Scientist: The target is a carrier domain-containing protein from Spirochaetota, possibly just one domain of it. The binder is a nanobody, numbered sequentially along its chain.

Target: MNPSEKDIEQFIIIRDIISKVTKINKDEIMINSRLYEELKVDPFYSAEIKLLIEEAFHVAINDIEVMNVANIRDIIEIVNEYLQSPDSDFD

Starting nanobody: QVQLVESGGGVVQPGRSLRLSCAASGSLSDVYIMGWYRQAPGKQRELVASINIVFDYTNYADSVKGRFTISRDNSKNTMYLQMNSLKPEDTAVYYCYAKELTLVSLRVPRYTEYWGQGTQVTVSS

What is the site like?

Colleague: It is mostly helical, with a few loop residues, and mixes hydrophobic and charged side chains. All the structures and outcomes here are computed predictions, not measurements.

Scientist: What does L103P do in CDR3?

Colleague: It makes a poorer predicted binder. Neither this variant nor the starting design settles into a reliable pose, so contacts cannot explain the difference. The start remains the current lead.

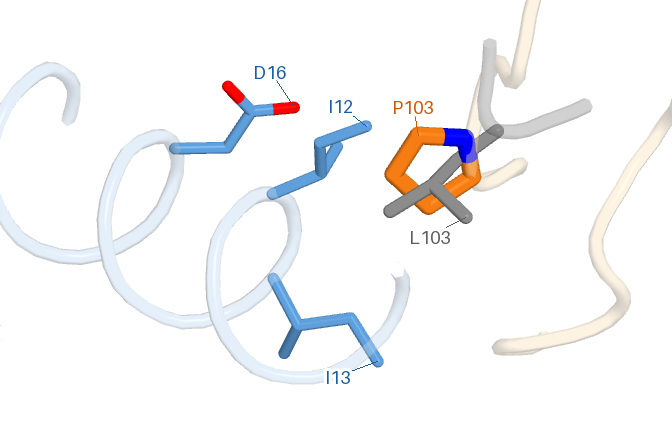
L103P near target Ile12, Ile13 and Asp16, with the old side chain gray, the new one orange and target residues blue. Dashes in these pictures mark polar contacts in a single prediction; the text goes by what most predictions agree on, which may be fewer bonds.

Scientist: And P109L, in the same loop?

Colleague: That is a better predicted binder, and it becomes the current lead. A credible pose now emerges, with Leu109 lying against target Glu9 and Ile13. Leucine may supply a longer nonpolar surface, and removing proline may also free the backbone.

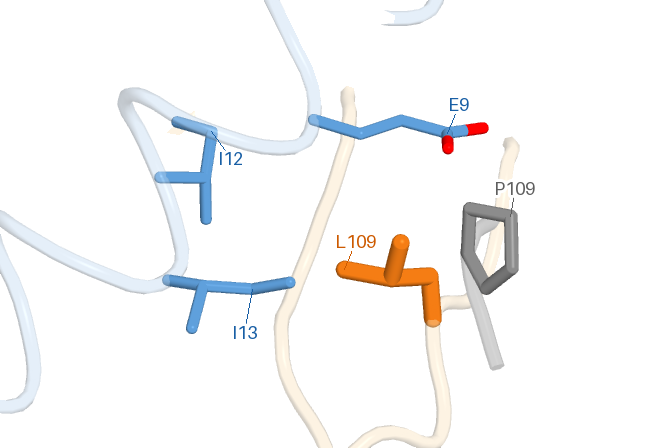
P109L with target Glu9, Ile12 and Ile13.

Scientist: What about S29P, D30G and Y32D together in CDR1?

Colleague: The variant is a far poorer predicted binder. In the current lead, Ser29 hydrogen-bonds to target Asp27 and makes a backbone hydrogen bond with Arg15. Binder Asp30 forms salt bridges with target Arg15 and Lys26, while Tyr32 rests on target Ile8. With all three replaced, the pose becomes uncertain, and no single substitution can be blamed.

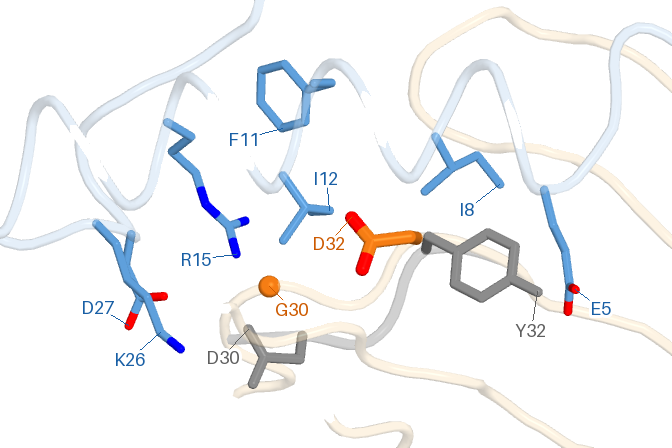
Y32D and D30G with target residues including Ile8, Arg15, Lys26 and Asp27.

Scientist: Suppose CDR3 takes L103P, R107S and Y111R at once.

Colleague: This gives a better predicted binder, and all three carry forward. Pro103 contacts target Ile12 and Asp16, where leucine touches Ile13 and Asp16. Ser107 keeps only target Ala56, giving up arginine's hydrogen bonds to His58 and the backbone of Glu55 and Ala56. Binder Leu101 also leaves target Ile8.

At 111, tyrosine lies against target Glu5 and Glu9 and hydrogen-bonds to the latter, whereas arginine forms salt bridges with both. That charge match is a plausible source of the gain, but the variant does not isolate it. L103P could be helping in this new setting or merely riding along.

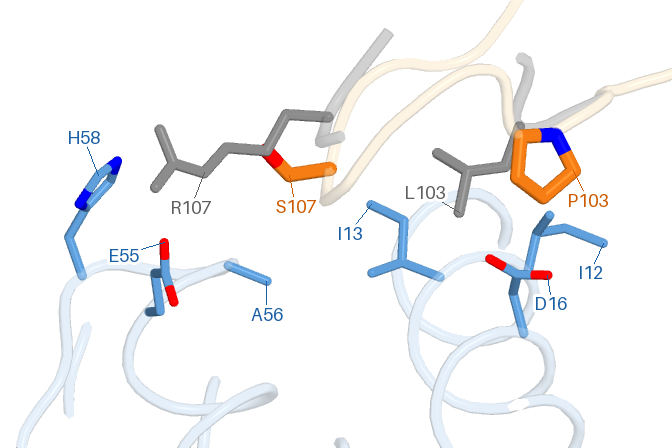
R107S and L103P with target Ile12, Ile13, Asp16, Glu55, Ala56 and His58.

Scientist: How does N52E fare in CDR2?

Colleague: It yields a better predicted binder and joins the current lead. Asparagine only grazes target Ile8, while glutamate sits against it, and binder Phe55 gains contact with target Arg73. Glutamate's extra methylene may improve the fit, as no salt bridge appears for its charge.

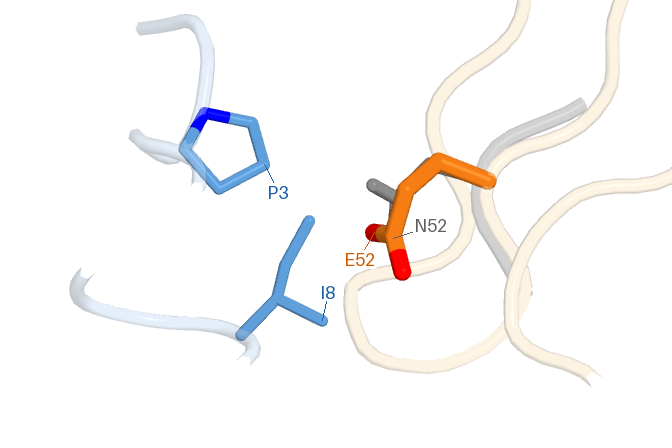
N52E with target Pro3 and Ile8.

Scientist: Does Y57I, also in CDR2, change anything?

Colleague: It is about as good a predicted binder, so the current lead stays. Tyrosine touches target Asn2 and Pro3 and hydrogen-bonds to Asn2. Isoleucine retains only Pro3, which suggests that the Asn2 contacts add little.

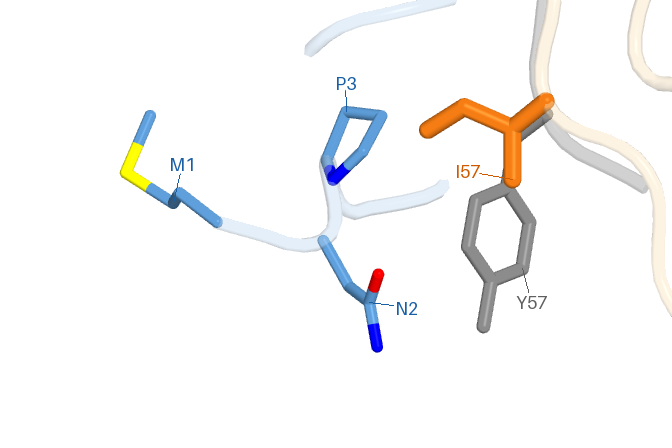
Y57I with target Met1, Asn2 and Pro3.

Scientist: What happens with Y32F, E52D and R111I combined?

Colleague: The result is a poorer predicted binder. Tyr32 hydrogen-bonds to target Glu5 and touches Ile8, but phenylalanine, lacking the hydroxyl, lies against Ile12 and Arg15 instead. Asp52 still reaches target Ile8, while Ile111 loses both salt bridges and finds no lasting partner.

The interface also shifts. Binder Ser29 loses its hydrogen bonds and Phe55 leaves target Pro3. New contacts, including a salt bridge from binder Lys99 to target Glu5, apparently do not compensate.

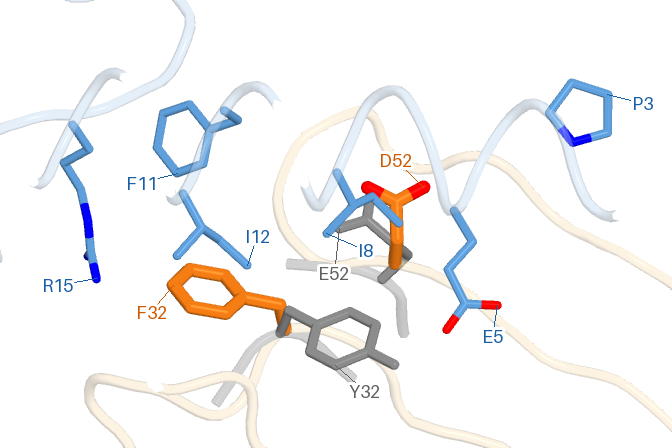
Y32F and E52D with target residues including Glu5, Ile8, Ile12 and Arg15.

Scientist: And R111V alone?

Colleague: A far poorer predicted binder comes out of that. Valine is short and uncharged, and the salt bridges to target Glu5 and Glu9 vanish with nothing in their place. Binder Tyr32 picks up target Ile12 and Arg15, while Ser29 loses its hydrogen bonds and Asp30 its bridge to Arg15. Arg111 therefore seems to help position the whole nanobody, CDR1 included.

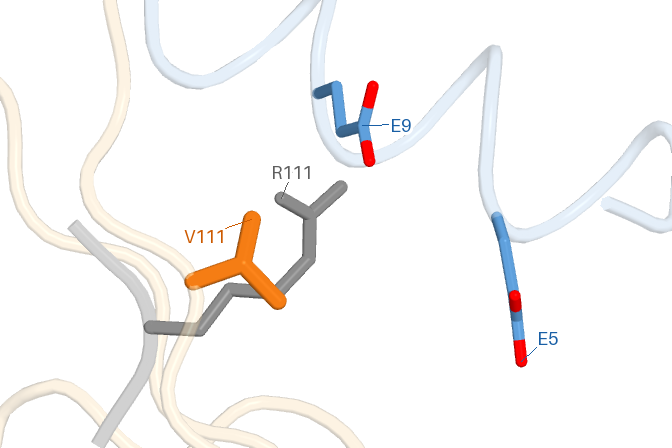
R111V with target Glu5 and Glu9.

Scientist: What does F55Y do in CDR2?

Colleague: As a predicted binder it is roughly level with the current lead, which keeps phenylalanine. Either ring nestles among target Pro3, Asp7, Ile8, Ile31 and Arg73. Binder Glu52 gains a contact with Pro3, but the added hydroxyl makes no hydrogen bond to the target. The shared aromatic ring probably does the work.

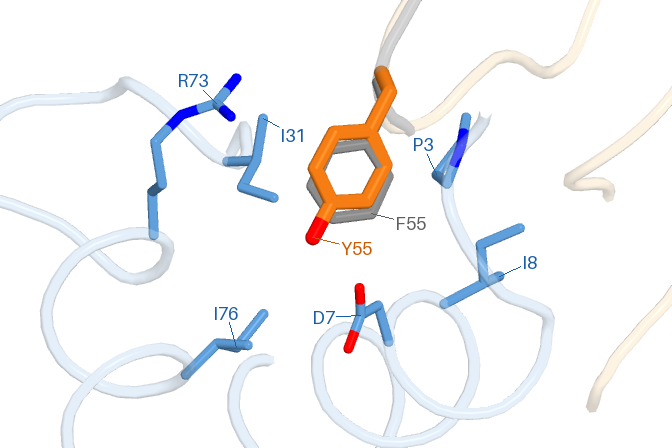
F55Y with target Pro3, Asp7, Ile8, Ile31, Arg73 and Ile76.

Scientist: How about S29K in CDR1?

Colleague: That variant is a much poorer predicted binder. Serine touches target Lys26 and has its hydrogen bonds with Arg15 and Asp27, whereas lysine makes no persistent contact. Binder Asp30 also loses target Arg15, and Leu101 loses Glu9. Lysine might look like a partner for Asp27, but a long, positive side chain probably fits badly beside Arg15 and Lys26.

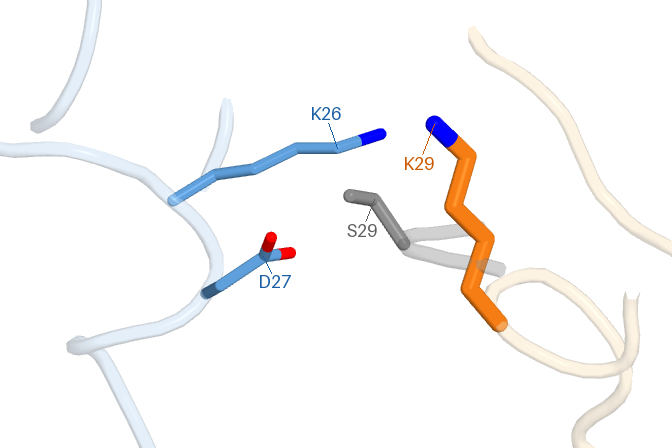
S29K with target Lys26 and Asp27.

Scientist: What comes of Y57F?

Colleague: It is neither a better nor a poorer predicted binder to any real degree, and tyrosine stays. The ring still touches target Asn2 and Pro3, and only the hydrogen bond to Asn2 goes. As with isoleucine, that bond looks dispensable.

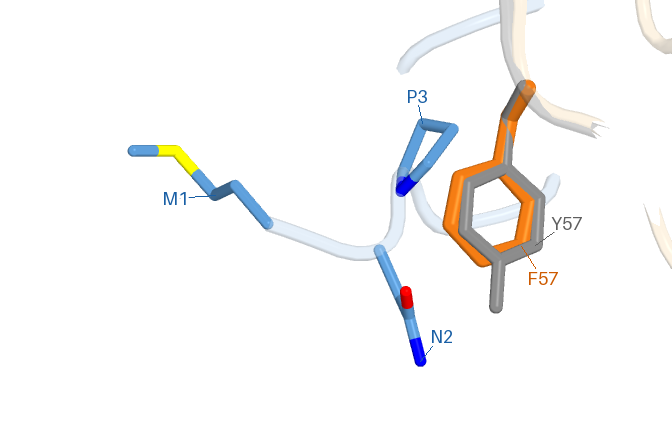
Y57F with target Met1, Asn2 and Pro3.

Scientist: And L109S in CDR3?

Colleague: Serine there makes a poorer predicted binder. It hydrogen-bonds to target Glu9, but gives up leucine's packing against Glu9 and Ile13. Binder Pro103 trades target Asp16 for Ile13, Leu106 leaves target Ile17, and Asp30 loses its bridge to Lys26. Serine frees the backbone much as leucine does, so leucine's advantage likely involves its nonpolar bulk.

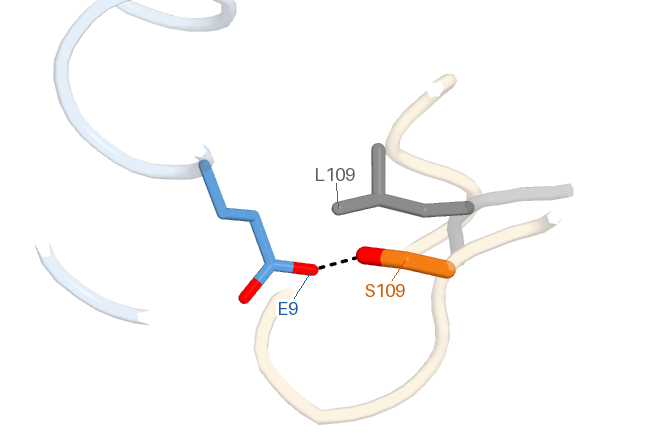
L109S with target Glu9, the old binder laid onto the new pose.

Scientist: What is the effect of D30K in CDR1?

Colleague: It leaves a far poorer predicted binder. Aspartate bridges target Arg15 and Lys26, and with lysine no dependable pose remains. Placing a positive charge beside two others presumably turns attraction into repulsion.

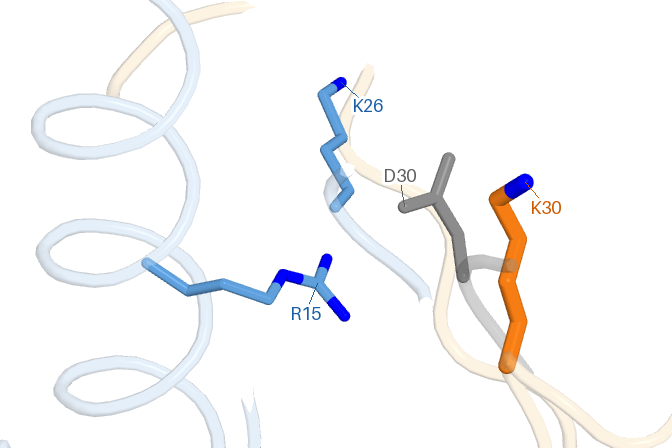
D30K with target Arg15 and Lys26.

Scientist: What if CDR2 takes E52F?

Colleague: Then the nanobody is a much poorer predicted binder. Phenylalanine keeps glutamate's contact with target Ile8 and adds Pro3. However, binder Phe55 loses target Arg73 while gaining Phe11, and Asp30 loses its bridge to Arg15. The bulky ring may nudge its neighbours out of place, so more local contact need not improve the interface.

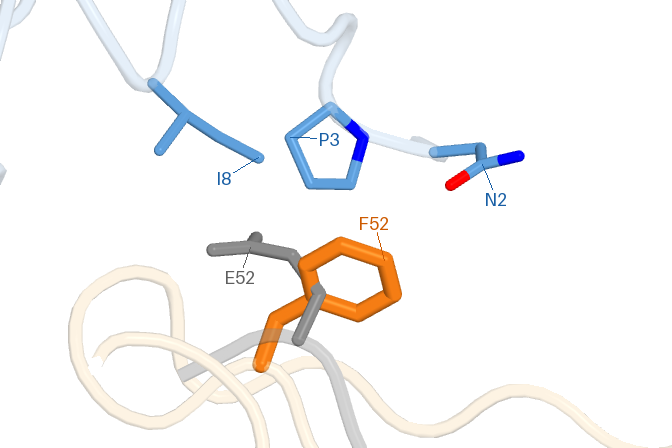
E52F with target Asn2, Pro3 and Ile8.

Scientist: How do E52N, E100K and S107R do together?

Colleague: They produce a far poorer predicted binder. Asn52 again only skims target Ile8. Position 100, in CDR3, has no stable target contact as either glutamate or lysine. Arg107 keeps target Ala56 and adds packing and a hydrogen bond with His58. Undoing N52E plausibly costs something, but these contacts do not explain so large a drop.

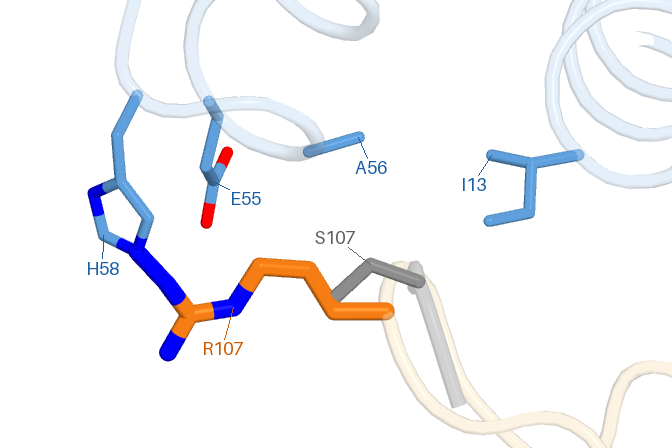
S107R with target Ile13, Glu55, Ala56 and His58.

Scientist: And F55K with L101Q and L109F?

Colleague: That combination is a much poorer predicted binder, and its pose cannot be trusted. In the current lead, Phe55 occupies the patch around target Ile8 and Ile31, Leu101 lies on target Glu9 and Ile12, and Leu109 on Glu9 and Ile13. Two nonpolar side chains turn polar and the third grows, so any of them could be responsible.

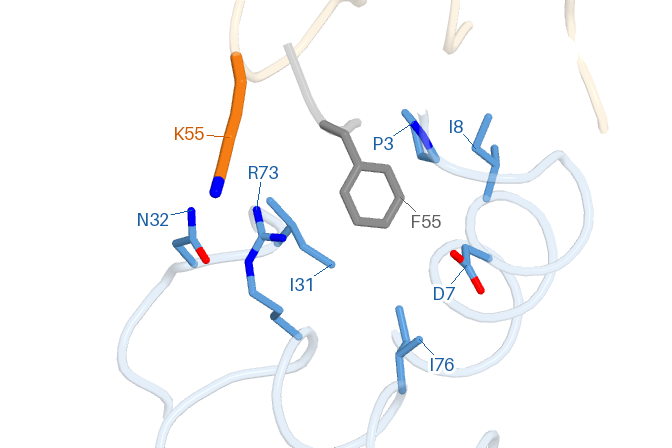
F55K with target residues including Pro3, Ile8, Ile31 and Arg73, the variant laid onto the earlier design's pose.

Scientist: Which design is best overall?

Colleague: The one carrying N52E, L103P, R107S, P109L and Y111R. It is a far better predicted binder than the start, though confidence in its interface is only moderate.

Final nanobody: QVQLVESGGGVVQPGRSLRLSCAASGSLSDVYIMGWYRQAPGKQRELVASIEIVFDYTNYADSVKGRFTISRDNSKNTMYLQMNSLKPEDTAVYYCYAKELTPVSLSVLRRTEYWGQGTQVTVSS

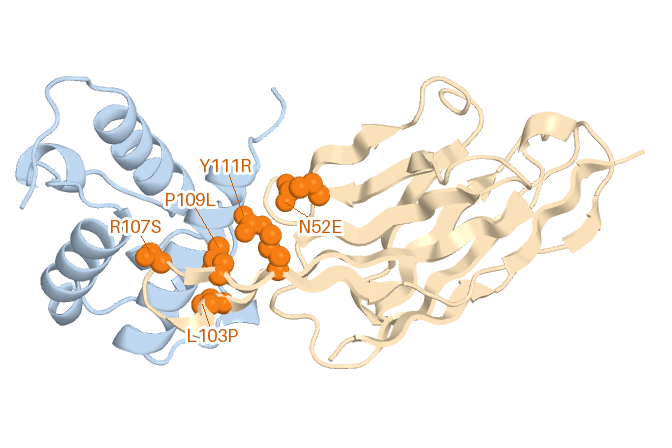
The final complex, with the target pale blue, the binder pale orange and side chains that differ from the start shown as orange spheres.

Scientist: So what does this target want from a binder?

Colleague: The predictions favor matched charges at two places: binder Arg111 against target Glu5 and Glu9, and binder Asp30 against target Arg15 and Lys26. Beside Asp30, they favor a small polar Ser29 that can hydrogen-bond to target Asp27.

They also favor nonpolar packing, with Leu109 on target Ile13 and an aromatic ring at 55 among target Pro3, Ile8 and Ile31. At 52, glutamate suits target Ile8 better than asparagine or phenylalanine. Binder Tyr32, Val54, Leu101, Pro103, Leu106 and Ser107 complete the interface, though their separate contributions to the best design are untested. Position 57 accepts tyrosine, phenylalanine or isoleucine.

The substitutions to avoid, on these predictions, are lysine at 29 or 30, a short nonpolar residue at 111, a bulky ring at 52, and serine or proline at 109.